The starting design is a 63-residue helical minibinder set against proteasome assembly chaperone 3 from Ogataea, or possibly one domain of it.

Target: MSTTNIVKSVEPSFGAPFDIVLTLSKTKPLKENINTVPITVHISTEPNADLGCYVYSIVDTRTPSENPQIYQTLLNNASETLVDLGKRLGQLVSKKYLVPSYVSLSGQVSMQDFMGLIQETFALIEENWKINND

Starting binder: MSEKEKEIEKILKELEKYSPEASEHLRQIFKYVKISEENFLRIVKKVYKIAKKPYELAVKENQ

The two are predicted to dock like this:
């Protein structure tokens, strides 16, 4: 199998519970291999809610840079608030891992709860996406 | 199976060849969200275009 699928239900100390649906390639690419495989993240705070946003992010490789820019494309934009949050998360993921990202959000997400959502997303990626060294 | 459902499934299978991650993500979204088949098909087509030429997209879209 070429992918790893992870679903985690999070009950944070502060804020409402949410589910993270994460799909990764089995092997984490080396950092010099920019944009080779994507990270995909879906986050839901309510079952069967409308798709509030769907954001694609990709690293700009046309100009060498220590701090490359991230280009973003909206695939769905039903909620302006969720689009803003999805863009922020997508930029952070693509910037940290130098890969394209697909981020989708549904339900209700406040800016106050967003910090915890970011932290749990990165923790889940770090727990499950490792370079094979053996 | 409706005509749109058949087209969605066909595209998701082709997408797996270029990005199994993106194809699986779309299947998970469909389980978790309320979305019409028409709107889902539109999104699936956009993702297919992106996944098919991801390196060209990165170069092209930022100029």
């Amino acid at each position: 199998m070429s992918t790893t699928n992870i679903v985690k239900s999070v009950e944070p100390s502060f804020g409402a519970p949410f589910d993270i649906v994460l799909t990764l390639s089995k092997t984490k690419p080396l950092k010099e291999n920019i944009n080779t495989v994507p990270i995909t993240v879906h986050i839901s705070t309510e079952p069967n809610a409308d798709l509030g946003c769907y954001v694609y992010s990709i690293v700009d490789t046309r100009t060498p840079s220590e701090n490359p820019q991230i280009y973003q494309t909206l695939l769905n934009n039903a909620s302006e608030t969720l689009v803003d949050l999805g863009k922020r998360l997508g930029q952070l993921v693509s910037k940290k891992y130098l890969v394209p990202s697909y981020v989708s959000l549904s339900g209700q997400v406040s800016m106050q709860d967003f910090m915890g959502l970011i932290q749990e997303t990165f923790a889940l990626i770090e727990e499950n996406w490792k370079i094979n060294n053996d | 199976m409706s005509e749109k459902e058949k087209e969605i499934e066909k595209i998701l299978k082709e997408l797996e060849k270029y990005s199994p991650e993106a194809s699986e993500h779309l299947r998970q979204i469909f389980k978790y969200v309320k979305i019409s088949e028409e709107n889902f098909l539109r999104i699936v087509k956009k993702v297919y275009k992106i996944a098919k030429k991801p390196y060209e997209l990165a170069v092209k879209e930022n100029q």

The binder's second helix lies across the target's strands, with H25 resting among target T40, V41, Y54 and Y102 and hydrogen bonding to target S104. The binder loop that follows meets a target loop at N48, A49 and L51, and the third helix covers target Y54, Y56, L75 and N76. All structures and changes in binding here come from computation, not measurement. Each candidate is built on and compared with the baseline, the best design up to that point.

Is binding to the target preserved in the S19G, V33L variant? No, it is predicted to fall sharply, and both swaps are dropped. Both lie in binder loops. S19 only grazes target P38, and glycine makes no lasting contact. L33 keeps valine's contact with target L51 and adds H42, but binder I29 loses target L51 and S104, and binder Y32 loses target V21. The larger leucine may crowd its neighbours, or glycine may loosen the approach to the second helix; the pair cannot separate these possibilities.

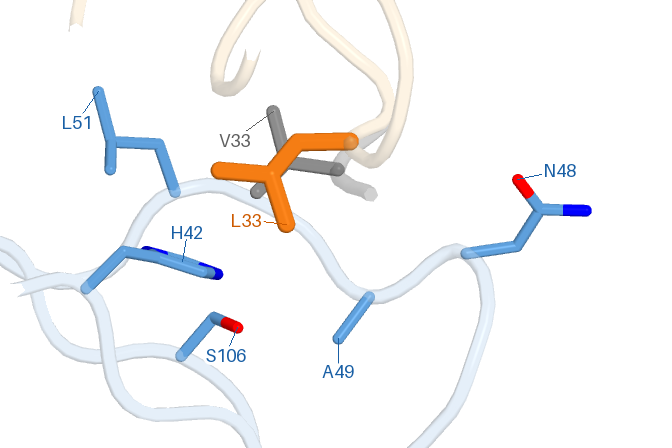
V33L near target H42, N48, A49 and L51, with the old side chain gray, the new one orange and target residues blue. Only one of the repeated predictions is pictured each time, with dashes for its possible hydrogen bonds; the description keeps to bonds found in a majority of the models.

Is E21Q harmful or helpful to the complex? Neither; it is predicted to be roughly neutral, so the baseline stands. In the second helix, E21 lies against target T3, T23, S25 and P38. Glutamine keeps T23 and P38 and hydrogen bonds to T3, while its S25 contact and binder P20's contact with target T3 disappear. The negative charge appears dispensable among these uncharged neighbours.

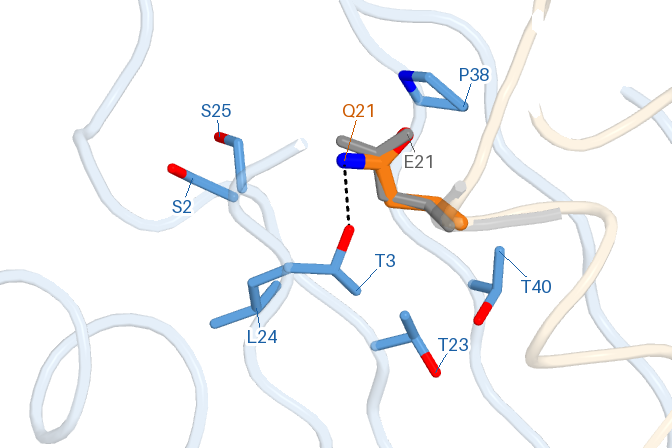
E21Q beside target T3, T23, S25 and P38.

Suppose K34Q were introduced into the binder. What would happen to its binding? Little change is expected, and lysine stays. This loop residue rests against target N48 and forms a backbone-to-backbone hydrogen bond with target A49. Glutamine gives up the first contact but keeps the bond, suggesting that the main chain matters more here than the side chain.

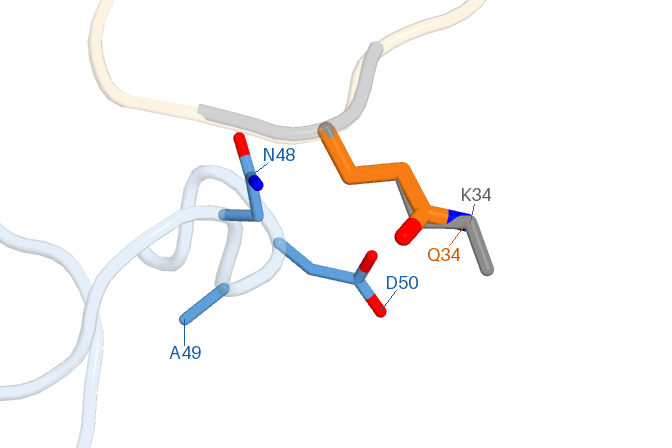
K34Q beside target N48, A49 and D50.

Does the Y32F variant preserve binding? Yes, essentially, according to the prediction, and the baseline is unchanged. At the end of the second helix, Y32 touches target V21 and H42 and bonds through its backbone to that of target N48. Phenylalanine, which lacks the hydroxyl, loses only H42, so neither the hydroxyl nor that contact seems essential.

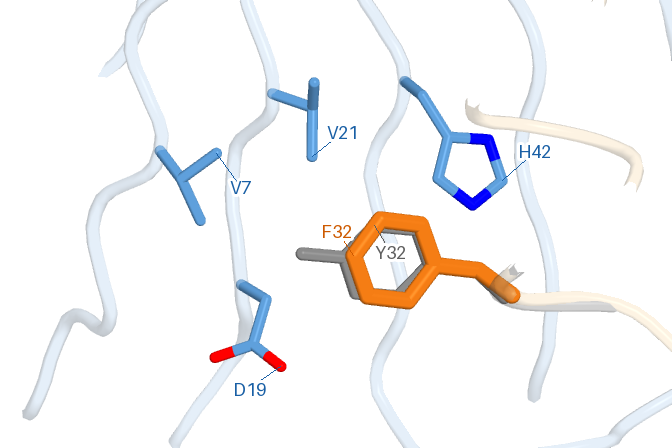
Y32F among target V7, D19, V21 and H42.

Are K46E and Y55P together harmful or helpful? Their computed effect is about neutral, and neither is kept. In the third helix, K46 lies against target L75, which the shorter glutamate hardly reaches. Y55 only brushes target N35, whereas proline meets target Y56 and I58. Binder N39 and R42 gain hydrogen bonds to target N76 and the L75 backbone, respectively, while binder N62 leaves target Y71. Gains and losses may cancel.

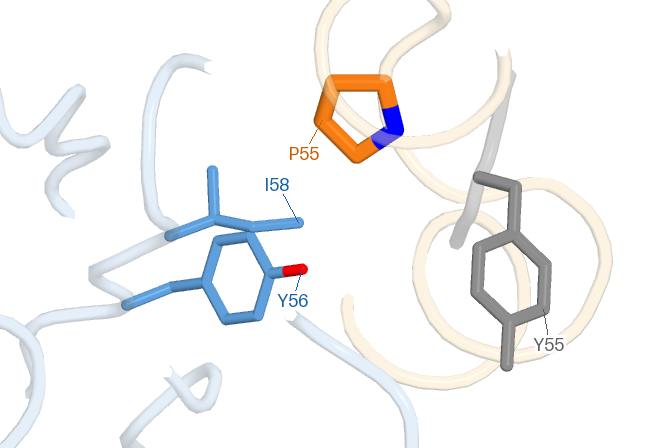
Y55P near target Y56 and I58, with the old binder laid onto the new pose.

Suppose the binder carried Y55F alone. How would binding respond? It is predicted to stay much the same, so tyrosine remains. Phenylalanine exchanges the faint contact with target N35 for packing against target I58 and V59. Those nonpolar partners suit the ring, yet the added contact brings no clear benefit.

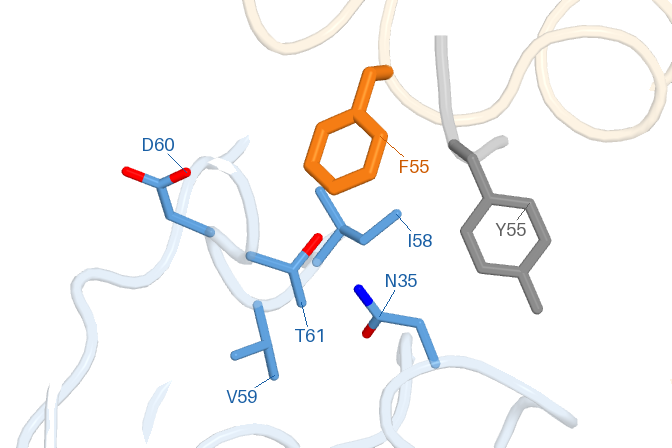
Y55F near target N35, I58 and V59, with the old binder laid onto the new pose.

Is binding preserved in the Y32R variant? It is predicted to be preserved and improved, and this candidate becomes the baseline. Arginine keeps the packing on target V21 and the backbone bond to target N48 but loses H42, just as phenylalanine does. Farther away, binder Y55 gains a hydrogen bond to the backbone of target T61. The local contacts do not explain the gain. A positive charge might suit nearby target D19, although no salt bridge is seen.

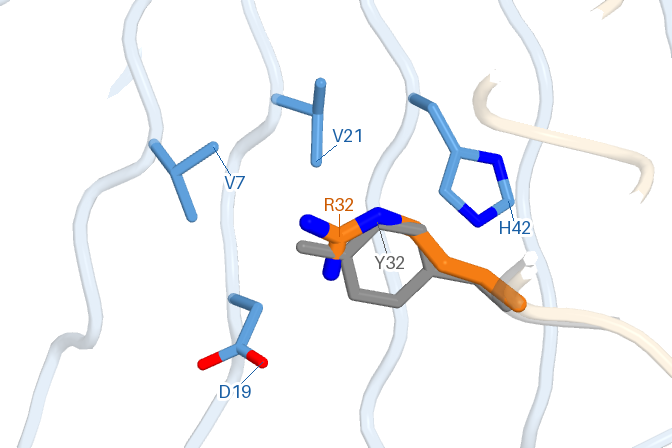
Y32R among target V7, D19, V21 and H42.

Does I50L harm or help the complex? Neither, in the prediction, and isoleucine is retained. In the current baseline this third-helix residue sits on target Y56, and leucine reaches target L75 as well. Meanwhile binder Y55 loses hydrogen bonds to target V59 and T61, and binder L57 leaves target T73. Either branched hydrocarbon seems to fit this nonpolar patch.

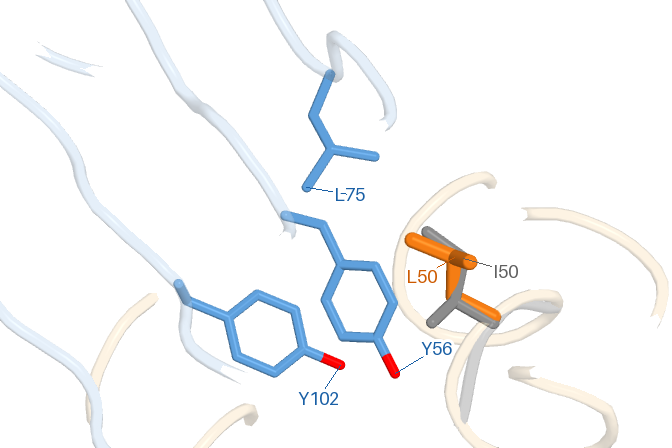
I50L beside target Y56, L75 and Y102.

Suppose V47D and N62L were introduced together. What would happen to binding? Hardly any change is predicted, and the baseline holds. In the third helix, V47 packs against target Y54 and Y102. Aspartate keeps both, adds L75 and hydrogen bonds to Y54, which may offset the cost of putting a charge among these rings. Near the binder's end, L62 still touches target Y71 but lacks asparagine's hydrogen bond to the target Q72 backbone.

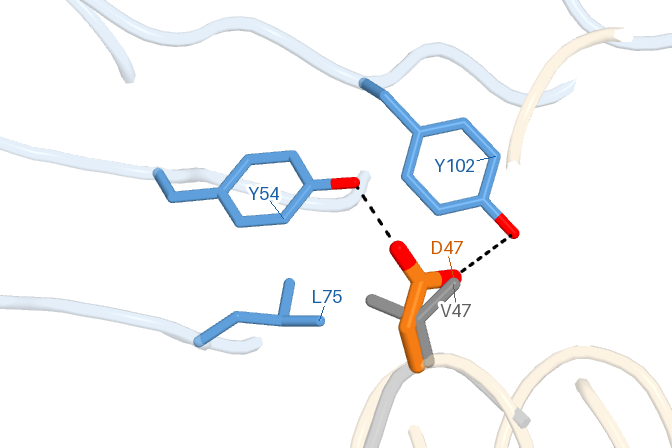
V47D beside target Y54, L75 and Y102.

Is binding maintained in the K46N variant? Yes, predicted binding is essentially intact, though the swap is not adopted. Lysine's long hydrocarbon stem can lie against target L75, while the short, polar asparagine scarcely touches it. As the earlier glutamate also hints, this contact probably contributes little.

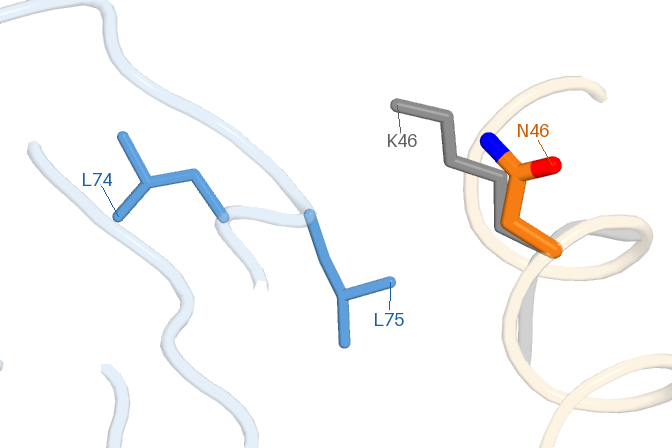
K46N beside target L74 and L75.

Is H25F harmful or helpful to the complex? It is predicted to be very harmful, and histidine stays. In the baseline, this second-helix residue packs among target T40, V41, Y54 and Y102 and hydrogen bonds to target Y54, S104 and the V41 backbone. Phenylalanine keeps the packing and adds target H42, but its ring can make none of those bonds. Binder I29 also loses target S104. The likely lesson is that filling this site is not enough when its polar groups are left without a partner.

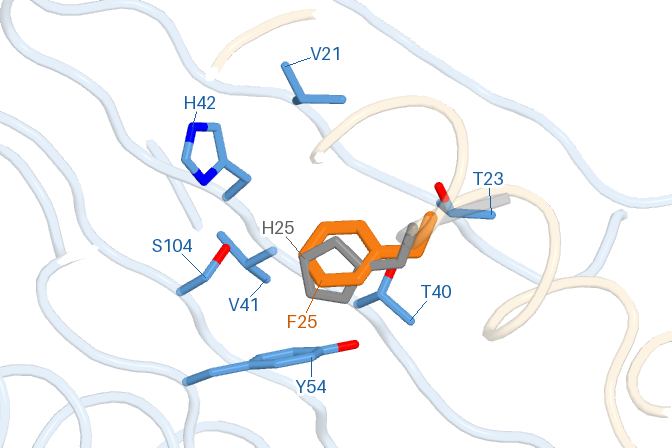
H25F among target T40, V41, H42, Y54 and S104.

Suppose Q28E were made. What would become of binding? The modelled result is about the same, so glutamine remains. Both side chains reach from the second helix to target V21, and glutamate adds a hydrogen bond to target N5. Elsewhere, binder Y55 loses its bonds to target V59 and T61, and binder L57 loses target T73. An extra hydrogen bond need not bring a net gain, perhaps because water already serves such polar groups well.

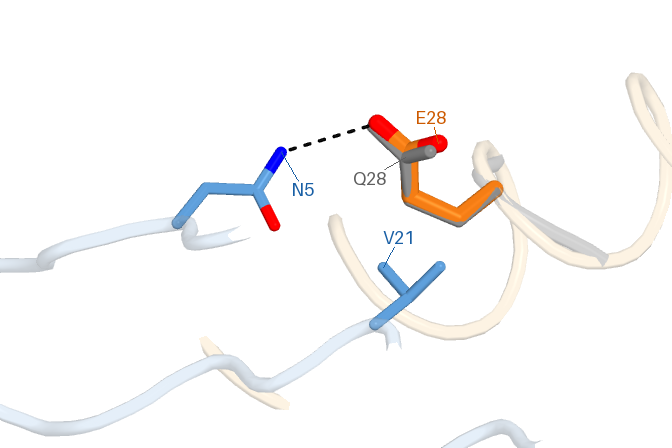
Q28E beside target N5 and V21.

Does the S19T, A51I variant preserve binding? Yes, it is computed to bind about as well, and neither swap is carried forward. Threonine in the loop skims target P38 as serine does. In the third helix, A51 has no steady partner and isoleucine only just reaches target Y102. Binder P54 and A58 pick up target I58 and Y71, respectively, while binder E21 and N62 lose target S25 and Y71. The added bulk apparently finds little to fill.

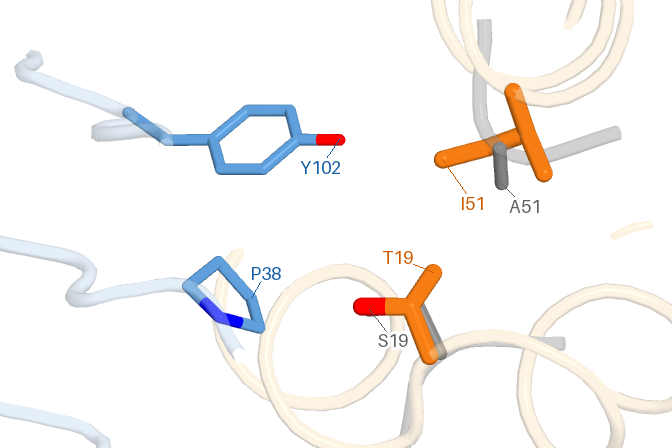
S19T and A51I with target P38 and Y102.

Is Y55K harmful or helpful? Neither; the prediction is close to neutral, leaving the baseline in place. Here binder Y55 packs against target I58 and hydrogen bonds to target V59 and T61. Lysine makes no lasting contact, and binder L57, E61 and N62 also lose contacts with target T73 or Y71. That so much can go suggests the far end of the third helix carries little of the interface.

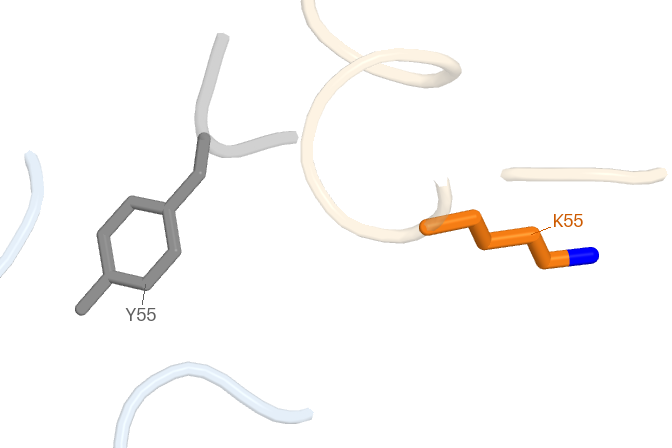
Y55K with the old binder laid onto the new pose and no target residue close enough to be drawn.

Suppose L12I and P54D were introduced. What would happen to binding? It is predicted to improve, and both swaps enter the baseline. Position 12, in the first helix, has no steady target contact with either side chain. In the third helix, P54 only brushes target Y56 and I58, whereas aspartate hydrogen bonds to Y56. Binder Y55 loses its packing on target I58 and its bonds to the target V59 and T61 backbone. The new bond, removal of a helix-straining proline or altered packing within the binder could each help, but neither swap is tested alone.

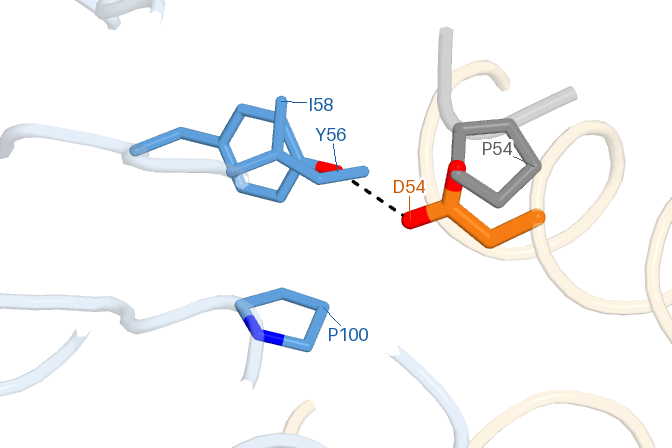
P54D beside target Y56, I58 and P100.

Is binding preserved in the H25Q, D54I variant? Yes, essentially, in the prediction, and the baseline is retained. Glutamine packs less extensively than histidine but keeps the hydrogen bonds to target Y54, S104 and the V41 backbone, adding one to the target Y102 backbone. Binder I29 gains target H42. Isoleucine at binder position 54 trades the bond to target Y56 for packing on target I58. The swaps could mask each other, but the contrast with phenylalanine supports a need for hydrogen bonding at position 25.

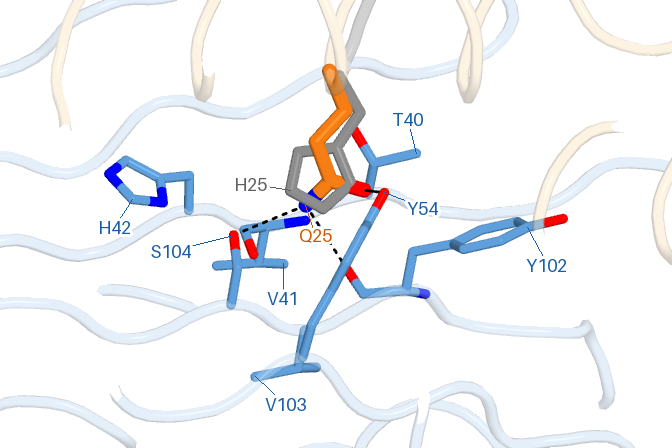
H25Q among target T40, V41, Y54, Y102 and S104.

Are P20Q and L26W together harmful or helpful? They are predicted to weaken binding greatly, and both are discarded. At the start of the second helix, P20 rests on target T3, while glutamine only grazes target M1, S2 and T3. W26 keeps leucine's packing on target Y54 and adds a hydrogen bond to it. Next door, binder H25 gains a bond to target T40 but loses those to target Y54 and the V41 backbone, along with its V103 contact. The bulky tryptophan may disturb the histidine, though losing proline could also contribute.

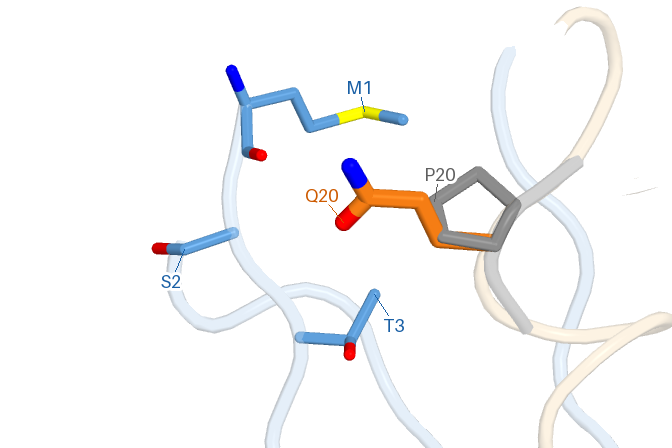
P20Q beside target M1, S2 and T3.

The best design overall carries L12I, Y32R and P54D. It is predicted to bind far better than the start, and its interface is modelled with confidence.

Final binder: MSEKEKEIEKIIKELEKYSPEASEHLRQIFKRVKISEENFLRIVKKVYKIAKKDYELAVKENQ

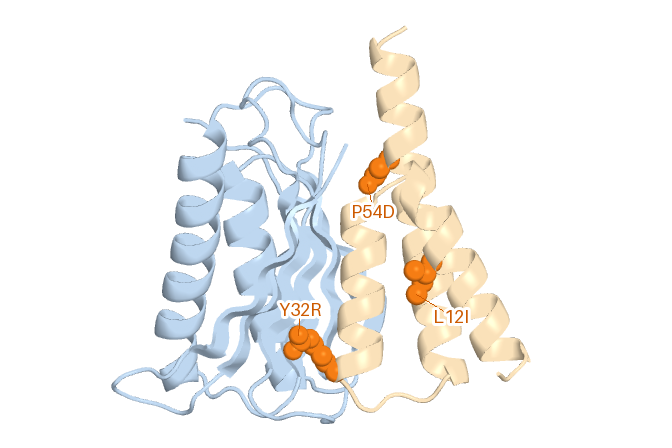
The whole final complex, with the target pale blue, the binder pale orange and side chains that differ from the start as orange spheres.

The predictions favor an interface centred on binder position 25, with a side chain that can hydrogen bond to target Y54, S104 and the V41 backbone. Histidine does this, and glutamine appears able to. Around it, the best design keeps moderately sized nonpolar residues: L26, I29, I43 and V47 on target Y54, V33 on target L51, and I50 on target Y56. Backbone bonds from binder positions 32 and 34 hold the target's N48 and A49, with arginine preferred to an aromatic ring at 32. Aspartate at binder position 54 is favored together with I12, although its bond to target Y56 may be replaceable.

Binder positions 21, 28, 46 and 55 accept the alternatives tried, and extra contacts there bring no clear predicted gain. The predictions argue against a purely nonpolar ring at 25 and against the pairs S19G with V33L and P20Q with L26W, each of which enlarges a nonpolar interface residue while also altering the entry to the second helix.